Designing a minibinder against a Cuniculiplasma TPR repeat protein

The target was a TPR repeats containing protein from Cuniculiplasma.

Target sequence: MGFLSLRRNRTKSAVVNLESENDRIEPYMVKVLEKDHEKRTMNYEKNSSLAYEYVSSSLILAEVYAKIGKMDDARKLLDSSKNEIDKIESVEKRNTMETLYGKVEKRIH

Starting binder: MKKISPEEAYERMLRFIKKIFPEFAKDFEEIRDEAIEFLEKIRRGELKSEEEADEEIEKPPSGKAIDAMIIGSAVKLKEFLEELEQ

Predicted starting complex, target first:
Amino acid sequence: MGFLSLRRNRTKSAVVNLESENDRIEPYMVKVLEKDHEKRTMNYEKNSSLAYEYVSSSLILAEVYAKIGKMDDARKLLDSSKNEIDKIESVEKRNTMETLYGKVEKRIH
Amino acid sequence: MKKISPEEAYERMLRFIKKIFPEFAKDFEEIRDEAIEFLEKIRRGELKSEEEADEEIEKPPSGKAIDAMIIGSAVKLKEFLEELEQ
């Protein structure tokens, strides 16, 4: 489900959206990030040069899962991304992913 | 009912990123103009399909900036779209 298609489905329940706060994780956000992670996983399976995209989408989603209490789902993403971080060629990107990995790991432990 | 501008939507997105994903905050700050232009295109109805919106989100010059755009859009795009319909 893409960004624009959710617009039509959610206008009839606008009350939920008006009650959200800036730091809350909405179900809409989770669905968008799941979709992105699915896309990047498929792309990585076809092109081994896309490790950053796979890892970043995995860890971003893992952080969100951890914040909403889905610790087992967050752990699965953490575990699946761990060995792929070393395949990121850019030092700056790899360091960012190591930092995010550590943050997620602390949140779920 | 309160309408929000693309600039206000961007600032709300940045606030979320600074709090929850600070690792991407600088990258999102660096693409402010691109993010606001994306929101303007949505407001004007210039993005007509999911594919066009996805292509626009992926325009930033680096993977970290693209991630920042994805995070920001996931947080506030729905709220922004609902304001447009009013």

All structures were predicted, and the effect of each change was inferred from the modelled interface rather than measured.

1. Changing the binder's Asp67Glu and Ile70Ala gave a design that underperformed the start in silico by a wide margin. Asp67, in helix 4, had formed a salt bridge with the target's Arg40, hydrogen-bonded to its Tyr52 and Ser56, and lain against its Ile60. Binder Ile70 had rested on target Asp36. Lengthening one side chain and trimming the other may have spoiled this fit, but the variant could not be placed reliably. The start remained the baseline.

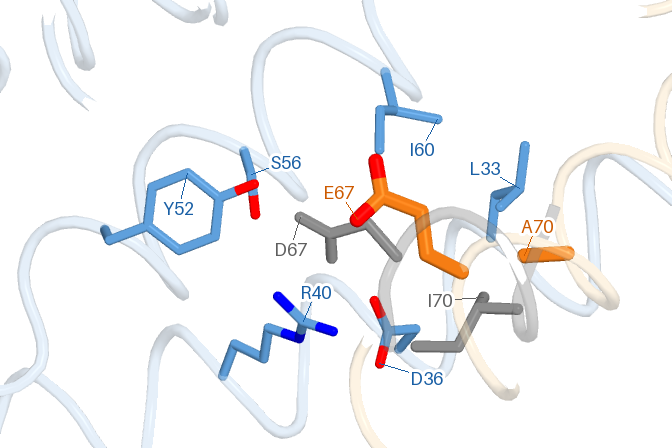
Asp67Glu and Ile70Ala overlaid on the earlier pose near target Asp36, Arg40, Tyr52 and Ser56, with old side chains gray, new ones orange and target residues blue. Here and below, any dashes link polar atoms that lie close in one sampled model; the text counts only contacts that most of the models share.

2. With Met13Gln and Ile36Leu, the binder outperformed the baseline in silico, and both changes were kept. Neither position, in helices 1 and 2 respectively, touched the target consistently before or after, so the contacts left the gain unexplained.

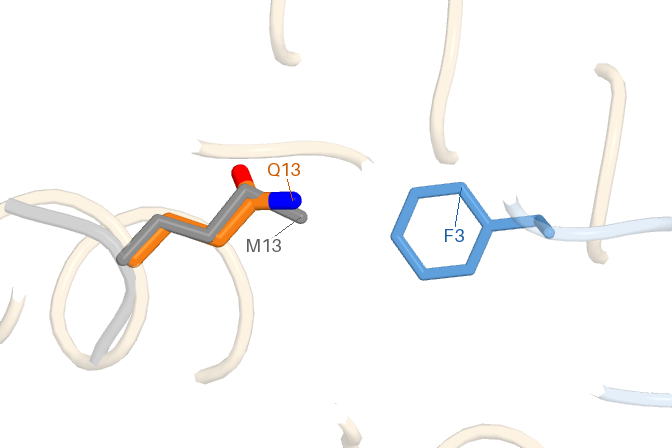
Met13Gln, with target Phe3.

3. Asp27Ala and Phe80Leu together underperformed badly in silico and were dropped. Binder Asp27 in helix 2 and Phe80 in helix 5 had made no lasting target contact, yet the variant had no dependable placement. An indirect effect through the binder's own fold was possible.

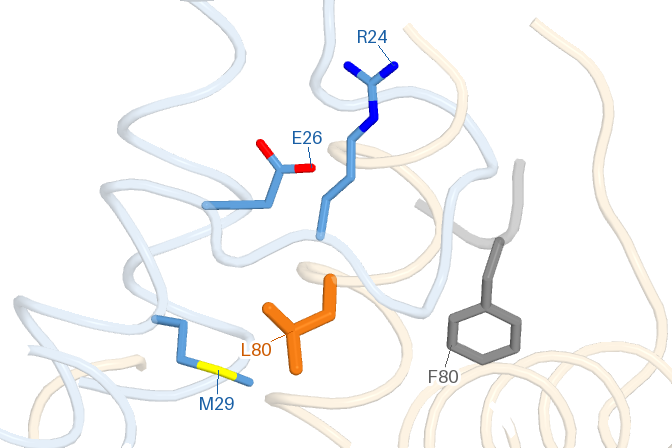
Phe80Leu overlaid on the earlier pose, with target Arg24, Glu26 and Met29.

4. This step paired Phe16Tyr with Glu50Met and underperformed heavily in silico, leaving the baseline in place. Binder Phe16, in helix 1, had lain against the target's Asp23, Ile25 and Met29. As the binder shifted, tyrosine reached Asn22 but lost Ile25, perhaps because its hydroxyl suited that greasy patch poorly. In helix 3, Met50 traded a salt bridge with target Lys35 for contact with target Tyr28, so either change could have been responsible.

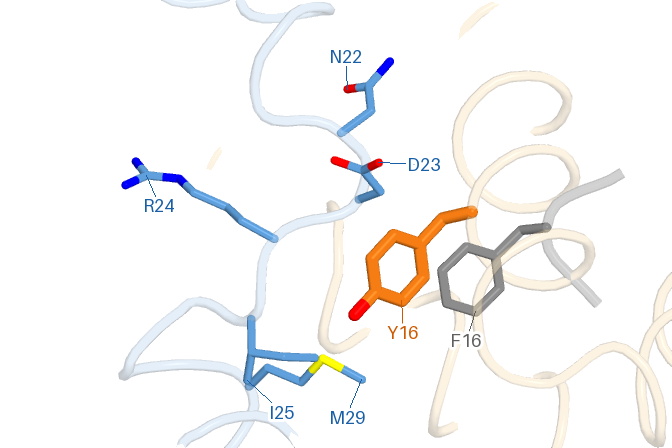
Phe16Tyr, with target Asn22, Asp23, Ile25 and Met29.

5. A variant carrying Asp27Ala, Asp33Glu and Ala53Ile greatly underperformed in silico and was discarded. None of these positions in helices 2 and 3 engaged the target directly, but the binder moved. Its Phe24 gained contact with target Met97, while its Lys64 lost a salt bridge to target Glu92 and a hydrogen bond to target Thr96. Those polar losses may have mattered more.

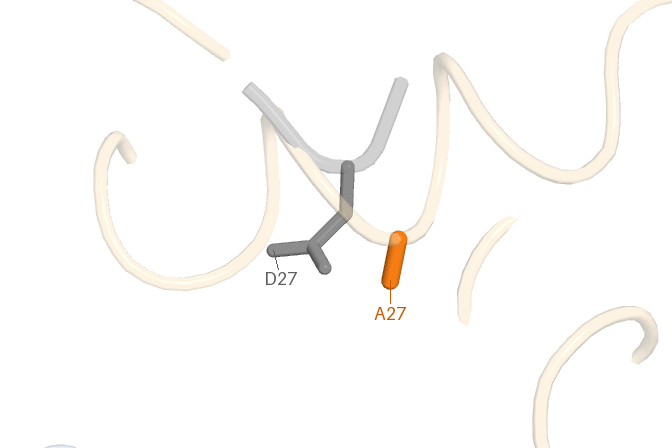
Asp27Ala, with no target residue near enough to show.

6. Pro60Ile and Ile66Lys outperformed the baseline in silico and were carried forward. Binder position 60, in a loop, stayed clear of the target. In helix 4, Ile66 had only grazed target Arg40, and lysine put a like charge beside it, which is normally unfavorable. However, binder Ser62 gained a hydrogen bond to target Glu53. Removing the rigid proline may have let the loop settle, though the two changes were not tested apart.

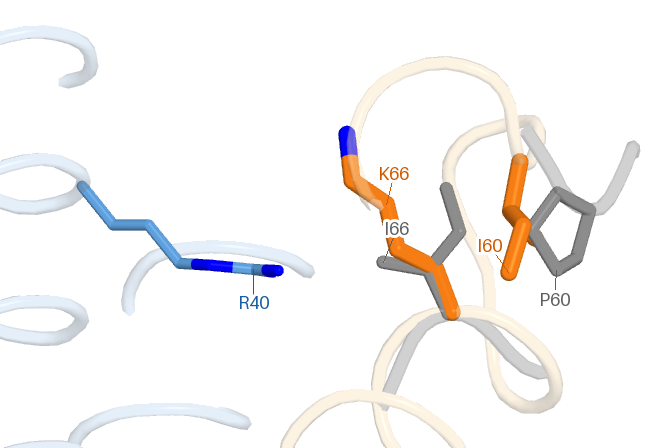
Ile66Lys and Pro60Ile, with target Arg40.

7. Glu50His with Asp67Thr roughly matched the baseline in silico and was not adopted. The short threonine kept a hydrogen bond to target Tyr52 but gave up the target's Arg40, Ser56 and Ile60. Histidine exchanged the salt bridge to target Lys35 for packing and hydrogen bonding with target Tyr28. In the shifted pose, binder Phe24, Lys64 and Ala74 also found new contacts, so gains may have offset losses.

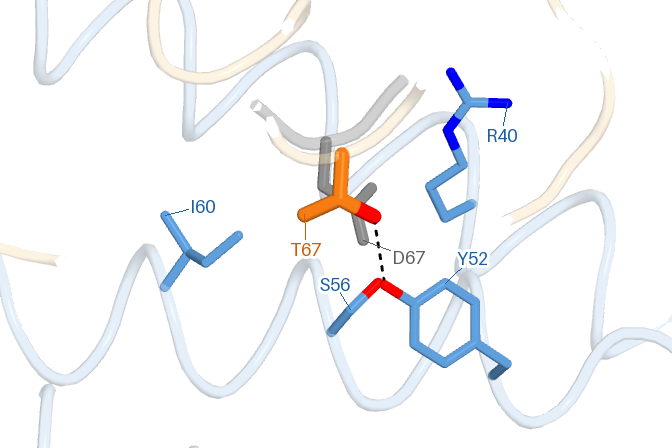
Asp67Thr, with target Arg40, Tyr52, Ser56 and Ile60.

8. The combination of Glu23Leu and Asp67Glu underperformed in silico, and the baseline stood. Leucine in helix 2 lay against the target's Thr99 and Leu100 but could not keep the salt bridge to its Lys103. Binder Glu67 held its hydrogen bond to target Ser56, lost those of its predecessor's links that involved target Arg40 and Ile60, and no longer hydrogen-bonded to target Tyr52. It also came near the target's negative Asp36, suggesting that the longer side chain misplaced the charge.

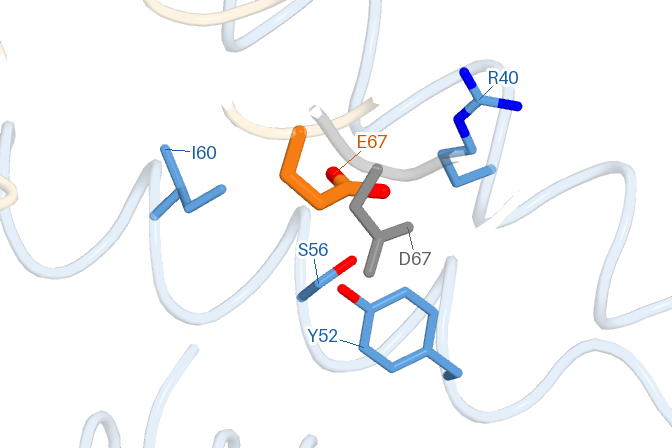
Asp67Glu, with target Arg40, Tyr52, Ser56 and Ile60.

9. Lys19Glu and Val75Phe left performance in silico about level, and neither was retained. The charge reversal in helix 1 turned a salt bridge with target Asp23 into a like-charge pairing, while Phe75 in helix 4 merely brushed the target's Arg24 and Met29. The binder shifted, bringing its Glu50 onto target Tyr28 and its Ala74 onto target Leu33, which may have compensated.

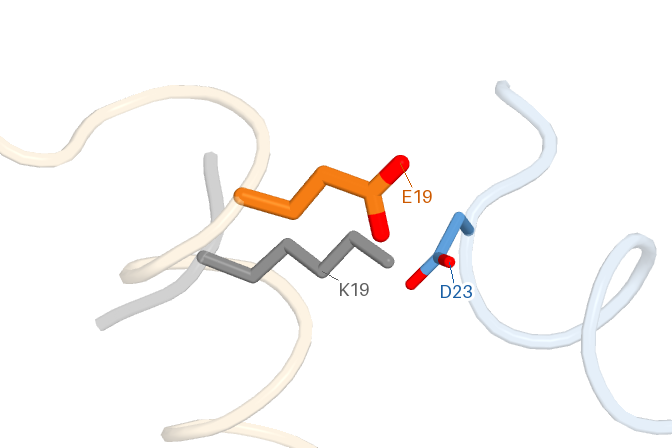
Lys19Glu, with target Asp23.

10. With Asp67Asn and Lys76His, the design underperformed in silico and was set aside. Asparagine resembles aspartate in shape and preserved the hydrogen bonds to the target's Tyr52 and Ser56, but being neutral it made no salt bridge with Arg40. Loop residue His76 lost the contact Lys76 had made with target Tyr28, although binder Glu50 engaged that ring. The missing charge was a plausible cost, but threonine had also lacked it in step 7 with no net penalty.

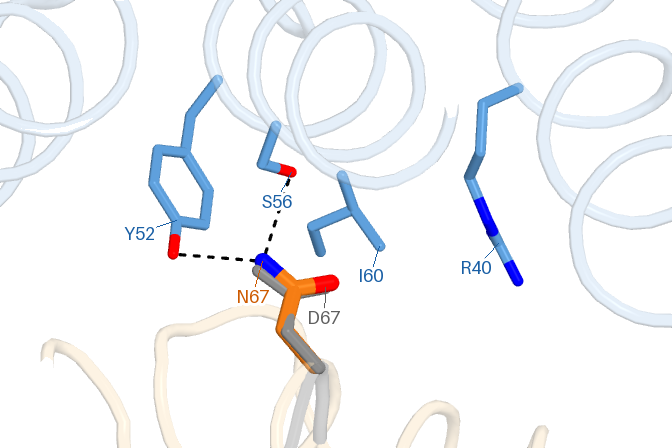
Asp67Asn, with target Arg40, Tyr52, Ser56 and Ile60.

11. Phe16Glu, Pro22Ser and Asp54Gln underperformed severely in silico and were not kept. No trustworthy pose emerged. In the baseline, binder Phe16 had covered the target's Asn22, Asp23, Ile25 and Met29, binder Pro22 had skimmed target Lys103, and binder Asp54 had paired with target Lys35. Replacing a nonpolar ring with an acid, beside both a greasy patch and another acid, was a likely contributor.

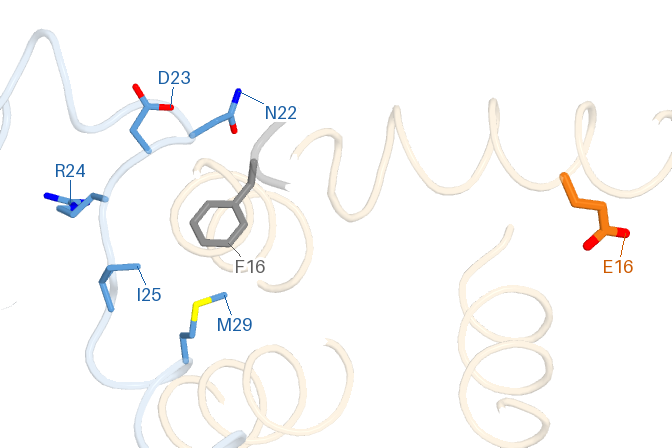
Phe16Glu overlaid on the earlier pose, with target Asn22, Asp23, Ile25 and Met29.

12. Combining Phe16His, Asp54Glu and Gly63Lys produced a design that underperformed sharply in silico, so the baseline held. Histidine hydrogen-bonded to the backbone of target Asn22 but gave up the ring's packing on the target's Ile25 and Met29. Binder Glu54 still paired with target Lys35. In the loop, Lys63 formed a salt bridge with target Glu53, while binder Ser62 lost its bond to that residue and binder Lys19 lost its salt bridge to target Asp23. As in steps 4 and 11, a more polar residue 16 accompanied a large drop.

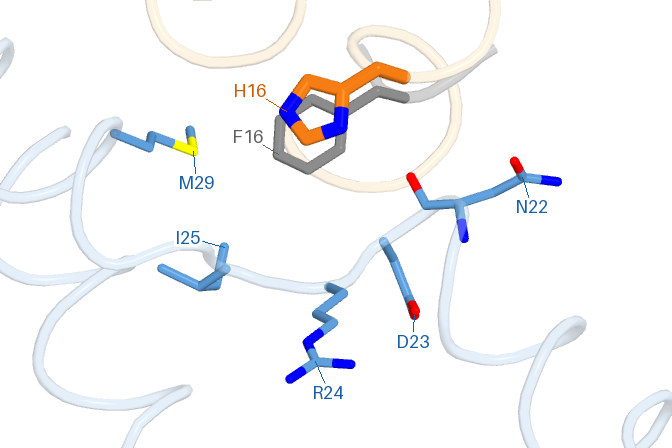
Phe16His, with target Asn22, Asp23, Ile25 and Met29.

13. Glu58Lys, Gly63Ala and Ile71Val underperformed in silico and were dropped. Reversing the charge at position 58 in helix 3 removed a salt bridge with target Lys39. Binder Ala63 settled against target Tyr52, and Val71 in helix 4 still touched target Ile60. The binder also moved, breaking the links from its Asp54 to target Lys35 and its Ser62 to target Glu53. Lost polar pairings seemed the likeliest cause.

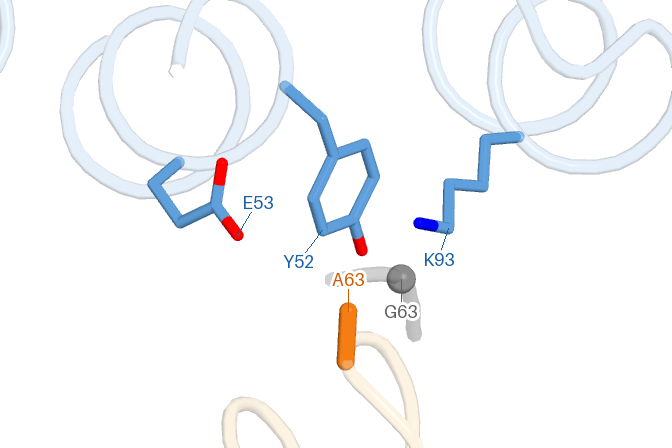
Gly63Ala, with target Tyr52, Glu53 and Lys93.

14. Asp27Ala, Lys76Asn and Phe80Leu outperformed the baseline in silico and replaced it. Alanine removed a negative charge that in this baseline lay near target Glu92. Binder Asn76 let go of target Tyr28, and Leu80 stayed out of the interface. In the adjusted pose, binder Glu50 packed against and hydrogen-bonded to target Tyr28, and binder Ser62 gained a backbone hydrogen bond with target Lys93, though binder Asp54 lost target Lys35. Two of these changes had fared very poorly in step 3, so their effect apparently depended on the surrounding sequence.

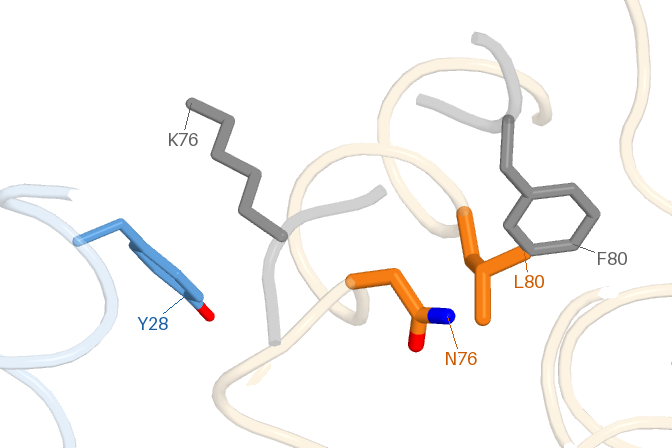
Lys76Asn and Phe80Leu, with target Tyr28.

15. Introducing Ser62Glu and Ala74Asp made the binder underperform markedly in silico, and both were rejected. Binder Glu62 gained a salt bridge with target Arg40, but it lost serine's hydrogen bonds to the target's Glu53 and Lys93 and put a like charge beside Glu53. Binder Lys66 also lost its salt bridge to that glutamate. In helix 4, Asp74 pressed a charge against the target's nonpolar Met29 and Val32, where alanine had sat. Either mismatch could have explained the drop.

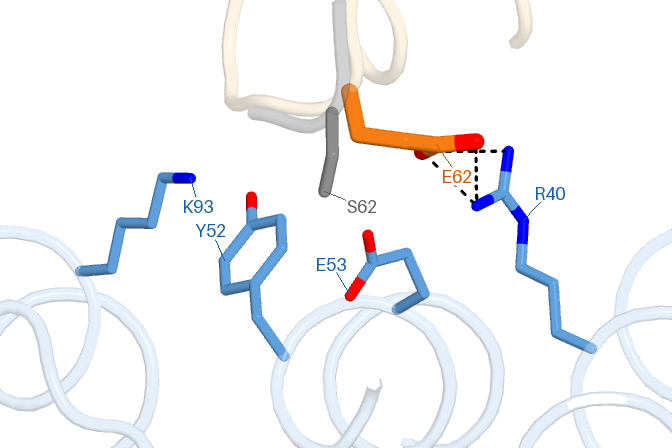
Ser62Glu, with target Arg40, Tyr52, Glu53 and Lys93.

16. Arg15Asn and Ile71Val performed about as well as the baseline in silico and were not taken up. Asparagine in helix 1 gave up arginine's contact with target Asn22, while the smaller valine still reached target Ile60. Binder Asp54 regained target Lys35, perhaps balancing the links lost from binder Ser62 to target Lys93 and from binder Lys66 to target Glu53.

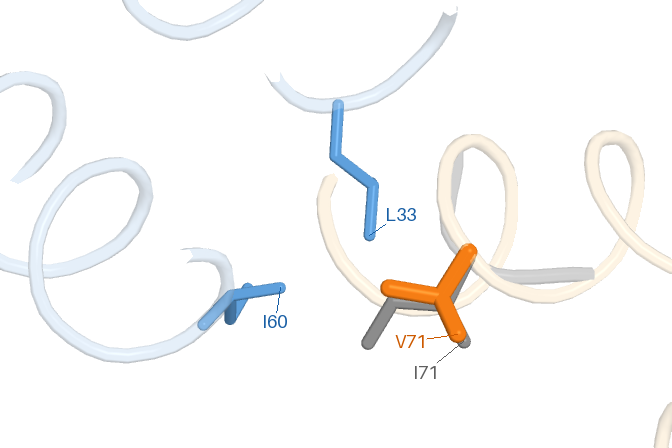
Ile71Val, with target Leu33 and Ile60.

17. Lys26Ala with Ile71Val made no clear difference in silico, and the baseline stayed. Binder position 26 in helix 2 lay outside the interface, and valine again met target Ile60. Target Arg40 switched partners from binder Glu58 to Asp67, and binder Lys19 lost its salt bridge to target Asp23. Together with step 16, this suggested that position 71 tolerated either branched side chain.

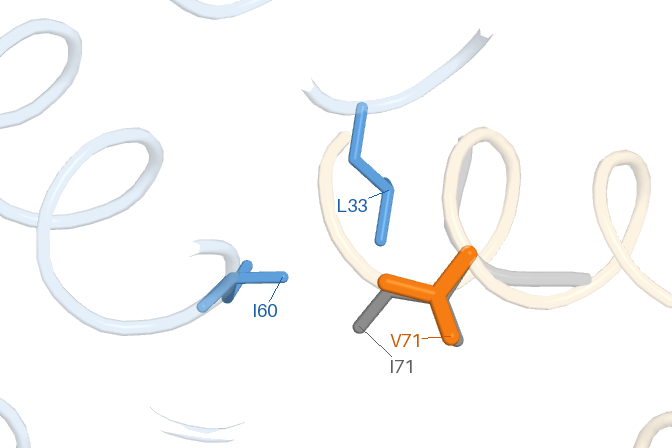
Ile71Val, with target Leu33 and Ile60.

The best design came from step 14. It carried Met13Gln, Asp27Ala, Ile36Leu, Pro60Ile, Ile66Lys, Lys76Asn and Phe80Leu, had a confidently predicted interface, and far outperformed the start in silico.

Final binder: MKKISPEEAYERQLRFIKKIFPEFAKAFEEIRDEALEFLEKIRRGELKSEEEADEEIEKIPSGKAKDAMIIGSAVNLKELLEELEQ

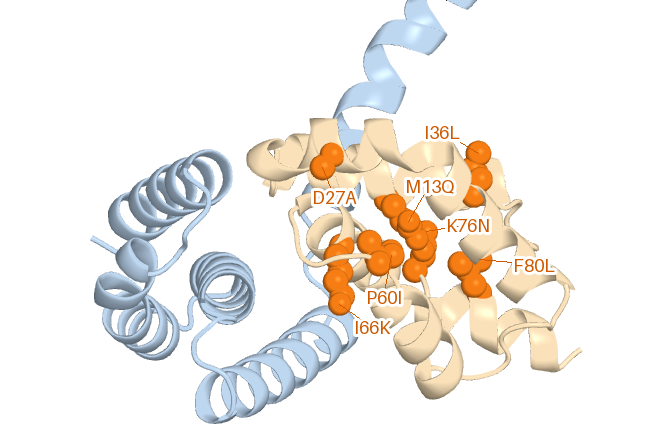
The final complex, with the target pale blue, the binder pale orange and side chains differing from the start as orange spheres.

The predictions favored a binder that covered the target's nonpolar patches with nonpolar side chains. Binder Phe16 lay on target Ile25 and Met29, and binder Ala74 and Val75 also met Met29. Around target Ile60 sat binder Phe21, Phe24 and a branched residue at 71, although the two phenylalanines were never varied.

The favored polar contacts included binder Asp67 with target Tyr52 and Ser56, binder Ser62 with target Glu53 and Lys93, and binder Glu50 with target Tyr28. Acids at binder positions 23 and 58 faced target Lys103 and Lys39 respectively, and lysines at 64 and 66 faced target Glu92 and Glu53. The salt bridge from binder Lys19 to target Asp23 appeared dispensable.

The models argued against a more polar residue at binder position 16, a longer acid at 67, a positive charge at 58, and acids at 62 and 74 together, though each was tested only alongside other changes. Most retained changes lay outside direct contact, so the predictions favored preserving the central contacts while adjusting the residues around them.